Side-chain replacements in an antibody Fv directed at a DUF952 protein

The target is a DUF952 domain-containing protein from Sphingosinicellaceae: MTPPDTSIVKLLRAEEWAAFEAAGEFAGSADDLRDGYIHISPPDQVAGTAAKWFAGENGLMAVTFDAATLGPDLRWEPARGGVLFPHLYRPLRLDEVVSATLYNGSEA

The starting Fv, with its heavy chain (HC) and light chain (LC) each numbered sequentially: VH: EVQLQQSGPELVKPGASVKISCKTSGYTSTSYYMYWVKQSLGKSLEWIGGNIPLYDDTTYKQFFKGKATLTVDKSSSTAYMELRSLTSEDSAVYYCARLAGIGGKKKDFWGQGTSVTVSS VL: DIVMTQSQKFMSTSVGDRVSVTCKSSQNVDSYVAWYQQKPGQSPKALIYSASTRFSGVPDHFTGSGSGTDFTLTISNVQSADLAEYFCQQTYDDTYTFGGGTKLEIK

Predicted structure:
């Protein structure tokens, strides 16, 4: 499977991914709900996101979406390093998932 | 429209406890973040902690651990903050606030504030 | 804790003017800064998140700018309804520290 040119990645804990699969949608992690939008990362920022928000955690899923298909509720807003990050102002839907793989940090 | 209604003013003696309520009216769900802020005279706003009902998640600023207890009754859409072992430094206006859920606009909602006065 | 410093406690301006409220963090907070407005006798209201992005319904004469350690809330074409105290807040770490506030008086 080849990622689309506009790939963006959500890191999910194993239990979050299981709940997303079961429900067909993802309402947001605890951090997402505190901020009022779903945090998603450009591919080159995934390692930084893992280090800042998920340090020491295992079993993370790297869930890939195509930003071009998510519609107007996806906004690019400044965050870490002043870099624009994609923020989604609605739940993610399971039928929007391009791929879901275990996050391994460097070889990924 | 979402509205937050807090319980009324409290005048209490040192060493007592108080429990402040914050009832949400309008549209509600469990996919939201509720938080509490202290504003005392001559000081800025202070974040106390918050709840995420969906995950039964409660977090506290370190300073407020042991002072505040935050709970939520999901069935009545009412959040509570209990403050214990009150001193004059606890005299303040306390606000509850929430963000709209992920499916909403980026908007906040605040209660009207609850004044707590601790006097001997 | 990360300290957020608003060096001007009071500012005075006139309707139609442009005013800038500044906020400096004690360390890099990237763009994780919010701004709040509190009108006399009212609860706070969020204006800006991510340093420069307005909350829903916030008028566009409020603009936020900055990254790293230096942040500014600019109020252009000041209106009498802008009489309020303004607070910055870092949302970079879990201490969520507020600035000391800047009271804006409208002549």
């Amino acid at each position: 499977m080849t990622p689309p040119d506009t790939s963006i990645v959500k890191l999910l804990r194993a239990e979050e991914w299981a709940a997303f699969e079961a429900a067909g949608e993802f309402a947001g992690s605890a951090d997402d709900l505190r901020d009022g939008y779903i945090h998603i990362s450009p591919p080159d920022q995934v390692a930084g996101t893992a280090a800042k928000w998920f340090a020491g955690e295992n079993g993370l899923m790297a869930v890939t979406f195509d930003a071009a298909t998510l519609g107007p509720d996806l906004r690019w807003e400044p965050a870490r390093g002043g870099v624009l990050f994609p923020h989604l102002y609605r739940p993610l839907r399971l039928d929007e998932v391009v791929s879901a793989t275990l996050y391994n940090g460097s070889e990924a | 429209e979402v509205q937050l209604q807090q319980s009324g003013p409290e005048l209490v003696k040192p060493g007592a406890s108080v429990k402040i309520s914050c009832k949400t009216s309008g549209y509600t769900s469990t996919s939201y973040y509720m938080y509490w802020v202290k504003q005392s005279l001559g000081k800025s706003l202070e974040w106390i902690g918050g709840n995420i009902p969906l995950y039964d998640d409660t977090t506290y600023k370190q300073f407020f651990k042991g002072k505040a207890t935050l709970t939520v009754d999901k069935s009545s859409s009412t959040a509570y903050m209990e403050l214990r072992s009150l001193t004059s430094e606890d005299s303040a206006v306390y606000y509850c606030a929430r963000l709209a859920g992920i499916g909403g606009k980026k908007k906040d909602f605040w209660g009207q504030g609850t004044s707590v006065t601790v006097s001997s | 804790d990360i300290v957020m410093t608003q060096s001007q406690k009071f500012m005075s301006t006139s309707v139609g003017d442009r005013v800038s409220v500044t906020c400096k963090s004690s360390q890099n907070v990237d763009s994780y800064v919010a701004w709040y407005q509190q009108k006399p006798g009212q609860s706070p209201k969020a204006l800006i998140y991510s340093a420069s992005t307005r909350f829903s319904g916030v008028p566009d004469h409020f603009t936020g700018s900055g990254s790293g350690t230096d942040f500014t809330l600019t109020i252009s074409n000041v209106q009498s309804a802008d009489l309020a105290e303004y607070f910055c807040q870092q949302t970079y770490d879990d201490t969520y520290t507020f600035g000391g506030g800047t009271k804006l008086e409208i002549k």

All structures and binding outcomes here come from prediction, and none has been measured.

The first trial is HC Ser31Tyr, and the bottom line is poorer predicted binding. The serine, in CDR-H1, only grazes target Ala27 and Leu33. With tyrosine the complex cannot be modelled reliably, so its contacts are unknown, though the ring may be too bulky for this edge of the site. The starting design remains the current lead.

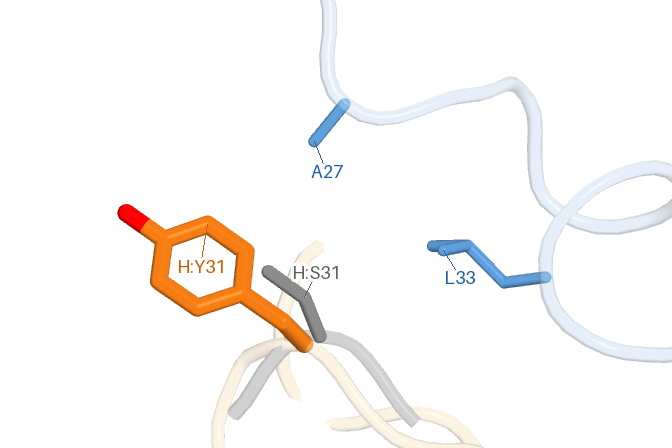
HC Ser31Tyr near target Ala27 and Leu33, with the old side chain gray, the new one orange and target residues blue. Each close-up shows one of several predicted models, with close polar atoms joined by dashes; the discussion ignores those that don't recur across predictions.

HC Gly101Met, in CDR-H3, is predicted to improve affinity for the target. Glycine makes no lasting contact, whereas methionine packs against target Gly36, Tyr37, Tyr89 and Arg90. Its flexible, nonpolar side chain appears to fill unused space beside the aromatic rings. Nearby, HC Ile102 gives up contacts with target Asp32, Leu33 and Gly36, while HC Lys106 gains one with Gly36. LC Tyr49 adds packing on target Tyr89, and LC Tyr92 a backbone hydrogen bond to target Arg80. This variant becomes the current lead.

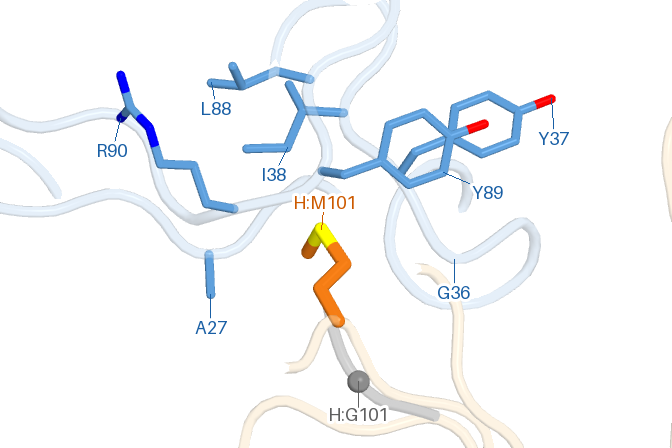
HC Gly101Met with target Gly36, Tyr37, Tyr89 and Arg90.

Relative to the current lead, LC Tyr49Lys seems in the model to disfavor complex formation. This framework tyrosine packs on target Tyr37 and Tyr89 and hydrogen-bonds to the latter, but lysine merely brushes target Asp35. LC Thr53 gains a hydrogen bond to target Glu77, while LC Tyr32 and Tyr92 lose contacts with target Arg80. A slender, charged chain is probably a poor substitute for a ring among other rings, and Tyr49 stays.

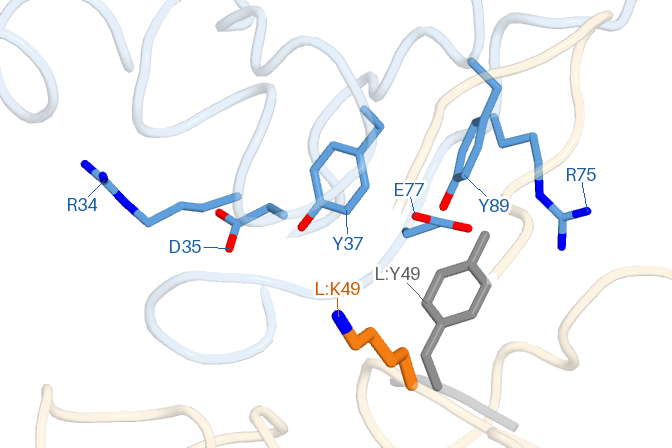
LC Tyr49Lys with target Asp35, Tyr37, Glu77 and Tyr89.

For HC Tyr55Arg, the predicted outcome is a large loss of affinity. The CDR-H2 tyrosine lies across target Gly28, Ser29, Ala30 and Leu33 and hydrogen-bonds to the Gly28 backbone. Arginine yields no dependable model of the complex. A flat ring with a polar tip plausibly suits this run of mostly small residues better than a mobile cation does. The replacement is discarded.

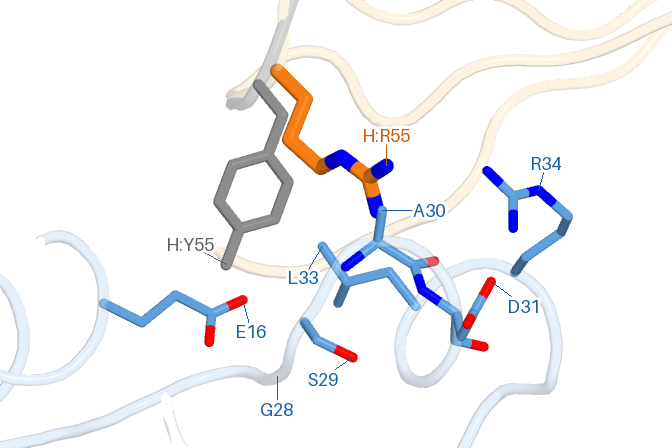
HC Tyr55Arg with target Gly28, Ser29, Ala30 and Leu33.

The next trial combines HC Met101Leu/LC Ser31Lys/LC Thr53Ser, and binding is computed to be poorer. Leucine keeps target Gly36 and Tyr89 but loses Tyr37 and Arg90. In CDR-L1, Lys31 reaches target Pro78 where serine had no stable partner, and in CDR-L2, Ser53 loses threonine's faint touch on target Arg75 and Glu77. Leucine's shorter, branched shape may cover the patch less well, but the three effects cannot be separated. None is kept.

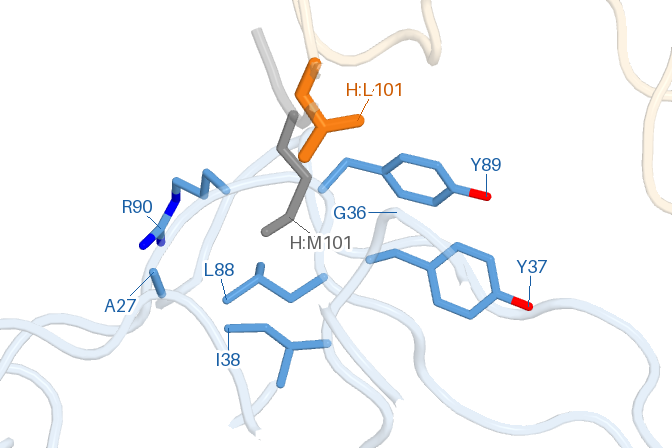
HC Met101Leu with target Gly36, Tyr37, Tyr89 and Arg90.

HC Tyr32Phe/HC Tyr33Thr/LC Tyr92Arg is expected to weaken affinity greatly. In the current lead, CDR-H1 Tyr32 skims target Leu33, Tyr33 packs on target Arg34, and CDR-L3 Tyr92 both packs on and hydrogen-bonds to target Arg80. The variant cannot be placed with confidence. Aromatic rings are good partners for arginine, and this set removes two such pairings while putting a positive charge near Arg80. Either could matter, and all three tyrosines stay.

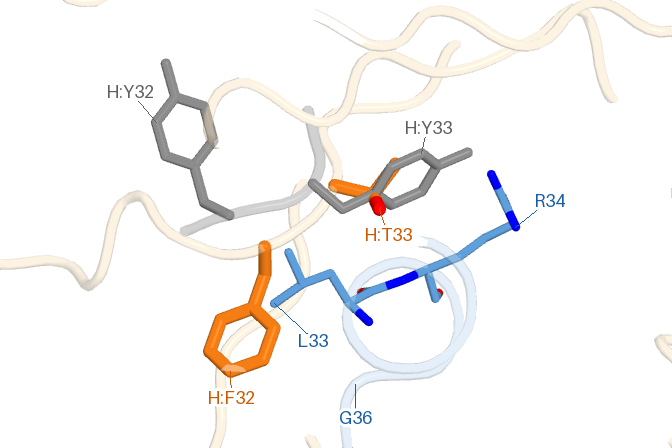
HC Tyr32Phe/HC Tyr33Thr with target Leu33, Arg34 and Gly36.

Against the current lead, HC Leu99Lys/HC Met101Asn/HC Lys105Val, all in CDR-H3, appears computationally to disfavor the complex. Leu99 packs on target Asp35 and Gly36, whereas lysine only grazes Leu33 and Arg34. Asn101 hydrogen-bonds to the target Gly36 backbone and keeps Tyr89, but loses Tyr37 and Arg90. Val105 removes a positive charge near target Arg75 yet hardly touches the surface. HC Tyr55, HC Lys106 and LC Tyr32 also shed some packing. The lost packing probably outweighs any electrostatic relief, and the set is dropped.

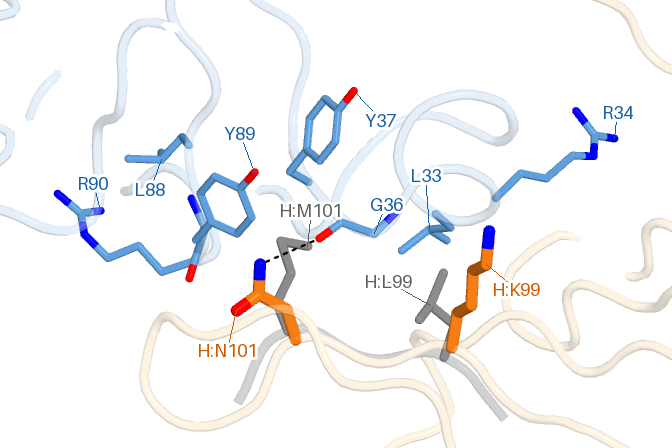
HC Leu99Lys/HC Met101Asn with target Arg34, Gly36, Tyr37 and Tyr89.

With HC Gly104Tyr, the prediction is a loss of affinity. This CDR-H3 glycine sits lightly against target Asp73, Arg75 and Tyr89. Tyrosine packs on target Pro72 and Asp73 and forms a backbone hydrogen bond with Arg75. LC Tyr49 gains a hydrogen bond to target Glu77, while LC Tyr92 loses its packing and backbone bond to target Arg80. These contacts do not clearly explain the result, though the loop may need glycine's conformational freedom. Gly104 is retained.

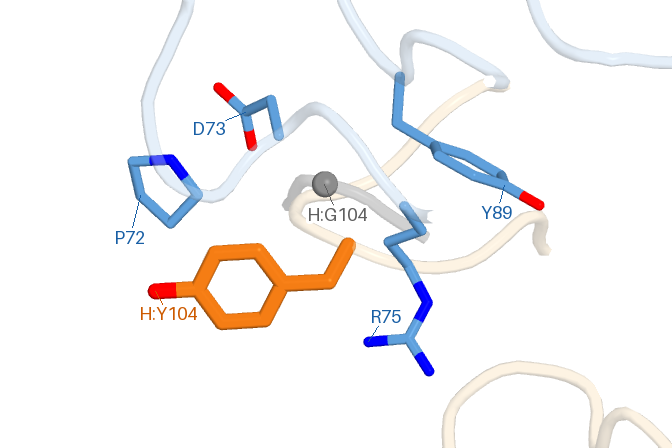
HC Gly104Tyr with target Pro72, Asp73, Arg75 and Tyr89.

The bottom line on HC Tyr33Thr/HC Asp57Trp/HC Gly104Asp is much poorer predicted binding. Target Arg34 is held in the current lead by the Tyr33 ring and a salt bridge from Asp57 of CDR-H2. This variant removes both, alters the loop glycine too, and gives no trustworthy complex. Stripping Arg34 of two partners is a likely cause, though not an isolated one. The current lead stands.

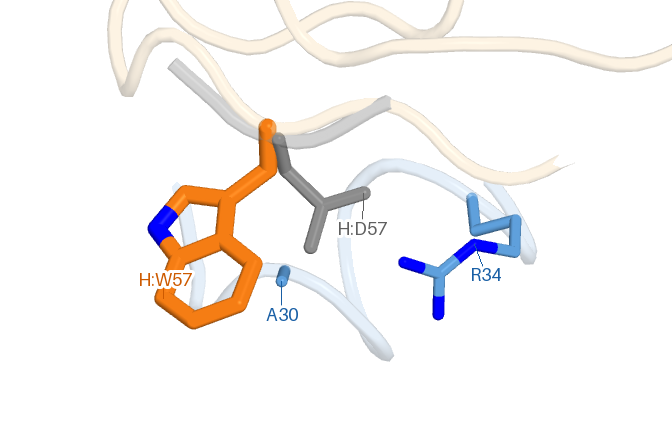
HC Asp57Trp with target Ala30 and Arg34.

HC Leu54Asp/LC Ser50Ala/LC Tyr92Asn is predicted to weaken affinity sharply. Beforehand, CDR-H2 Leu54 just reaches target Leu33, CDR-L2 Ser50 has no regular partner, and Tyr92 engages target Arg80. No convincing arrangement emerges afterward. A carboxylate beside nonpolar Leu33 could be costly, as could losing the ring at Arg80, and the trial cannot distinguish them. Nothing is carried forward.

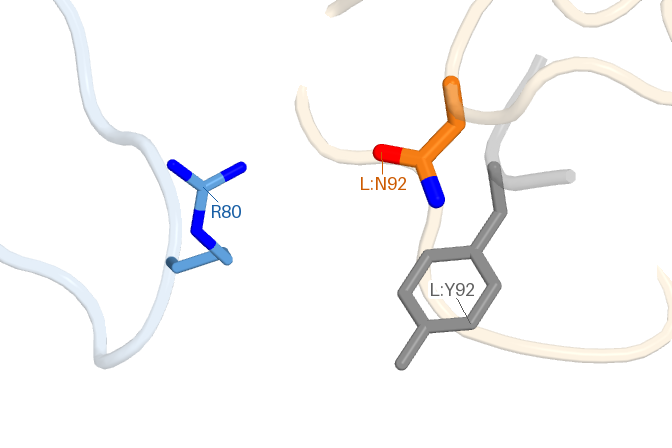
LC Tyr92Asn with target Arg80.

Compared with the current lead, HC Lys105Glu seems in the model to favor complex formation. Lysine places its positive charge close to target Arg75, and glutamate turns that likely repulsion into a salt bridge. LC Tyr32 loses its packing and hydrogen bond at target Arg80, and LC Tyr92 its backbone bond there, so these contacts appear expendable when a good charge pair is gained. The variant becomes the current lead.

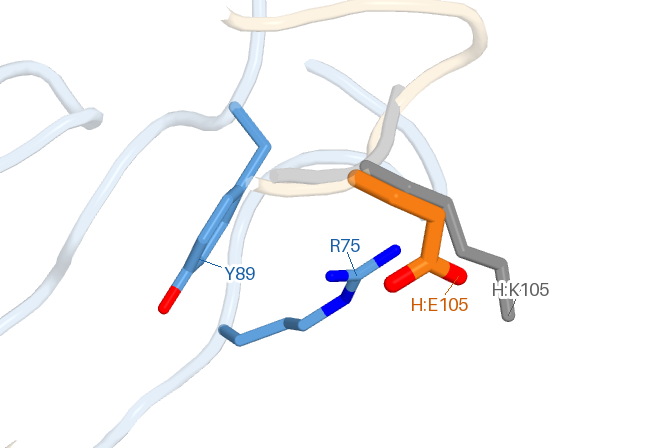
HC Lys105Glu with target Arg75 and Tyr89.

For HC Asp57Glu/HC Ala100Gly/LC Phe55Tyr, the computed outcome is a gain of affinity. Glu57 preserves the salt bridge to target Arg34, and HC Leu54 now packs on target Leu33. Position 100 in CDR-H3 and position 55 in CDR-L2 make no consistent target contact before or after. The longer acid may reach Arg34 more comfortably, or glycine may relax the loop, but no single replacement can be credited. All three enter the current lead.

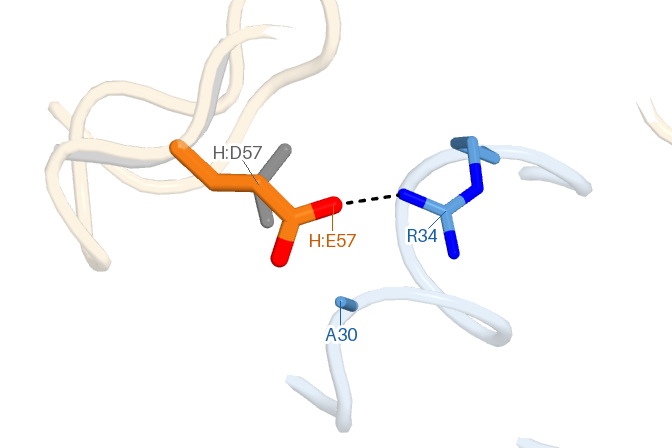
HC Asp57Glu with target Ala30 and Arg34.

HC Ile52Ser/HC Glu57Asn/LC Asp30Thr gives far poorer predicted binding. Ile52, in CDR-H2, packs on target Ala30, Leu33 and Arg34, Glu57 pairs with Arg34, and Asp30 in CDR-L1 only skirts target Arg80 and Gly81. The variant's position on the target is uncertain. Serine offers little nonpolar surface and asparagine no charge, so the grip on this target helix probably suffers twice. The set is discarded.

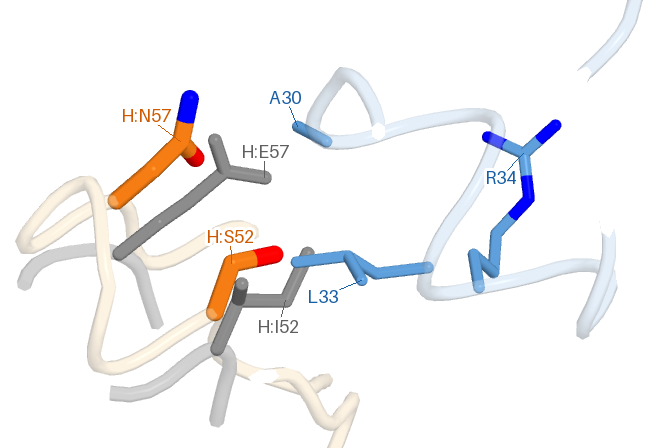
HC Ile52Ser/HC Glu57Asn with target Ala30, Leu33 and Arg34.

HC Asp108Glu is expected to leave affinity about as it is. Neither acid at this CDR-H3 position makes a persistent contact with the target, which fits an indifference to one extra methylene. Asp108 stays.

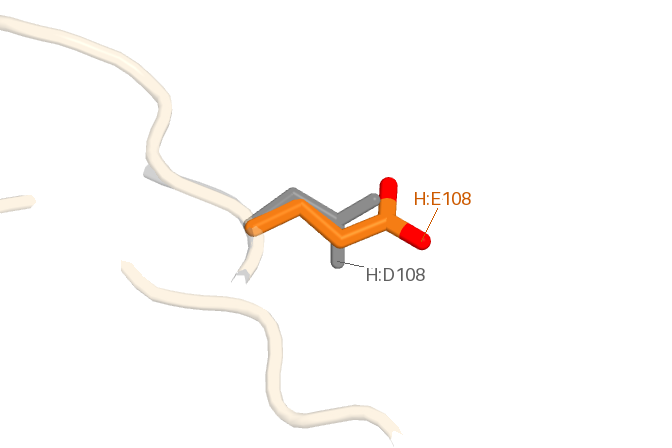
Close-up of HC Asp108Glu, with no target residue near enough to be drawn.

Relative to the current lead, HC Lys106Tyr appears in the prediction to disfavor complex formation strongly. This CDR-H3 lysine hydrogen-bonds to the backbone of target Asp35 and packs on Gly36 and Tyr89. With tyrosine, no reliable complex is found. A narrow chain ending in an amine can presumably reach the backbone where a rigid ring cannot fit. Lys106 is retained.

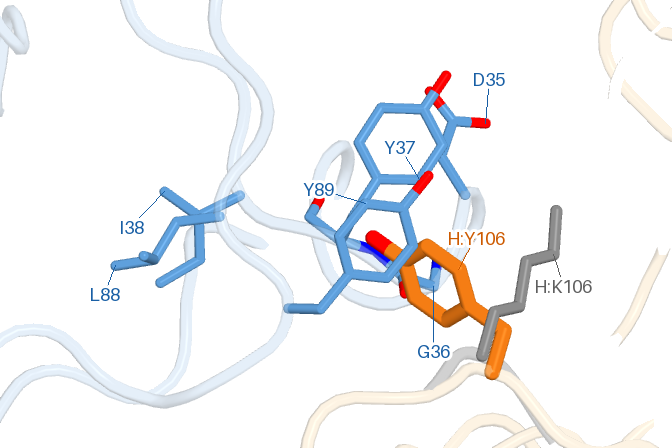
HC Lys106Tyr with target Asp35, Gly36, Tyr37 and Tyr89.

The best design overall carries HC Asp57Glu/HC Ala100Gly/HC Gly101Met/HC Lys105Glu/LC Phe55Tyr. It is predicted to bind far better than the starting Fv, with a confidently modelled interface.

Its sequence is: VH: EVQLQQSGPELVKPGASVKISCKTSGYTSTSYYMYWVKQSLGKSLEWIGGNIPLYDETTYKQFFKGKATLTVDKSSSTAYMELRSLTSEDSAVYYCARLGMIGGEKKDFWGQGTSVTVSS VL: DIVMTQSQKFMSTSVGDRVSVTCKSSQNVDSYVAWYQQKPGQSPKALIYSASTRYSGVPDHFTGSGSGTDFTLTISNVQSADLAEYFCQQTYDDTYTFGGGTKLEIK

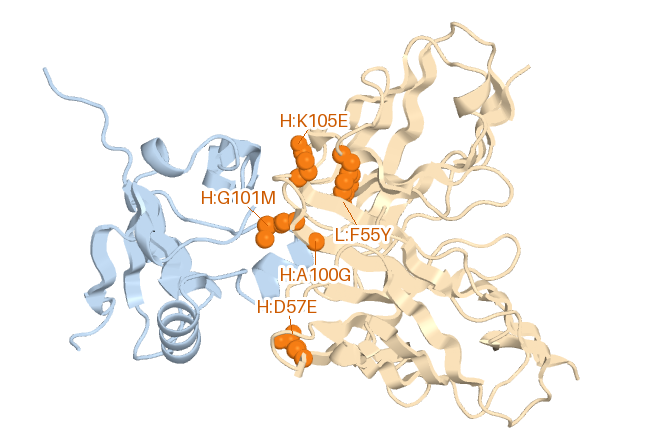
The whole final complex, with the target pale blue, the binder pale orange and side chains that differ from the start shown as orange spheres.

The predictions favor a binder that covers two adjoining patches, mainly with its heavy chain. On target Gly28 to Arg34, they favor tyrosine at HC 55 for packing and a backbone hydrogen bond, with nonpolar HC Ile52 and Leu54 against Leu33. Target Arg34 is met by the HC Tyr33 ring and an acid at HC 57. Apart from Tyr55, these preferences rest on contacts and combined replacements.

On the patch formed by target Asp35 to Tyr37, Tyr89 and Arg90, the predictions favor a long, flexible, nonpolar methionine at HC 101, lysine at HC 106 and tyrosine at LC 49, supported by HC Leu99. Neighboring target Arg75 calls for glutamate at HC 105, and it also hydrogen-bonds to the backbone of HC Gly104 in the final model. Light-chain contacts with target Arg80 seem less essential, although both sets replacing LC Tyr92 fare much worse.

The models argue against tyrosine at HC 31, 104 or 106, against exchanging the HC 55 or LC 49 rings for cations, against a positive charge facing Arg75, and, less directly, against leaving Arg34 without an acidic partner.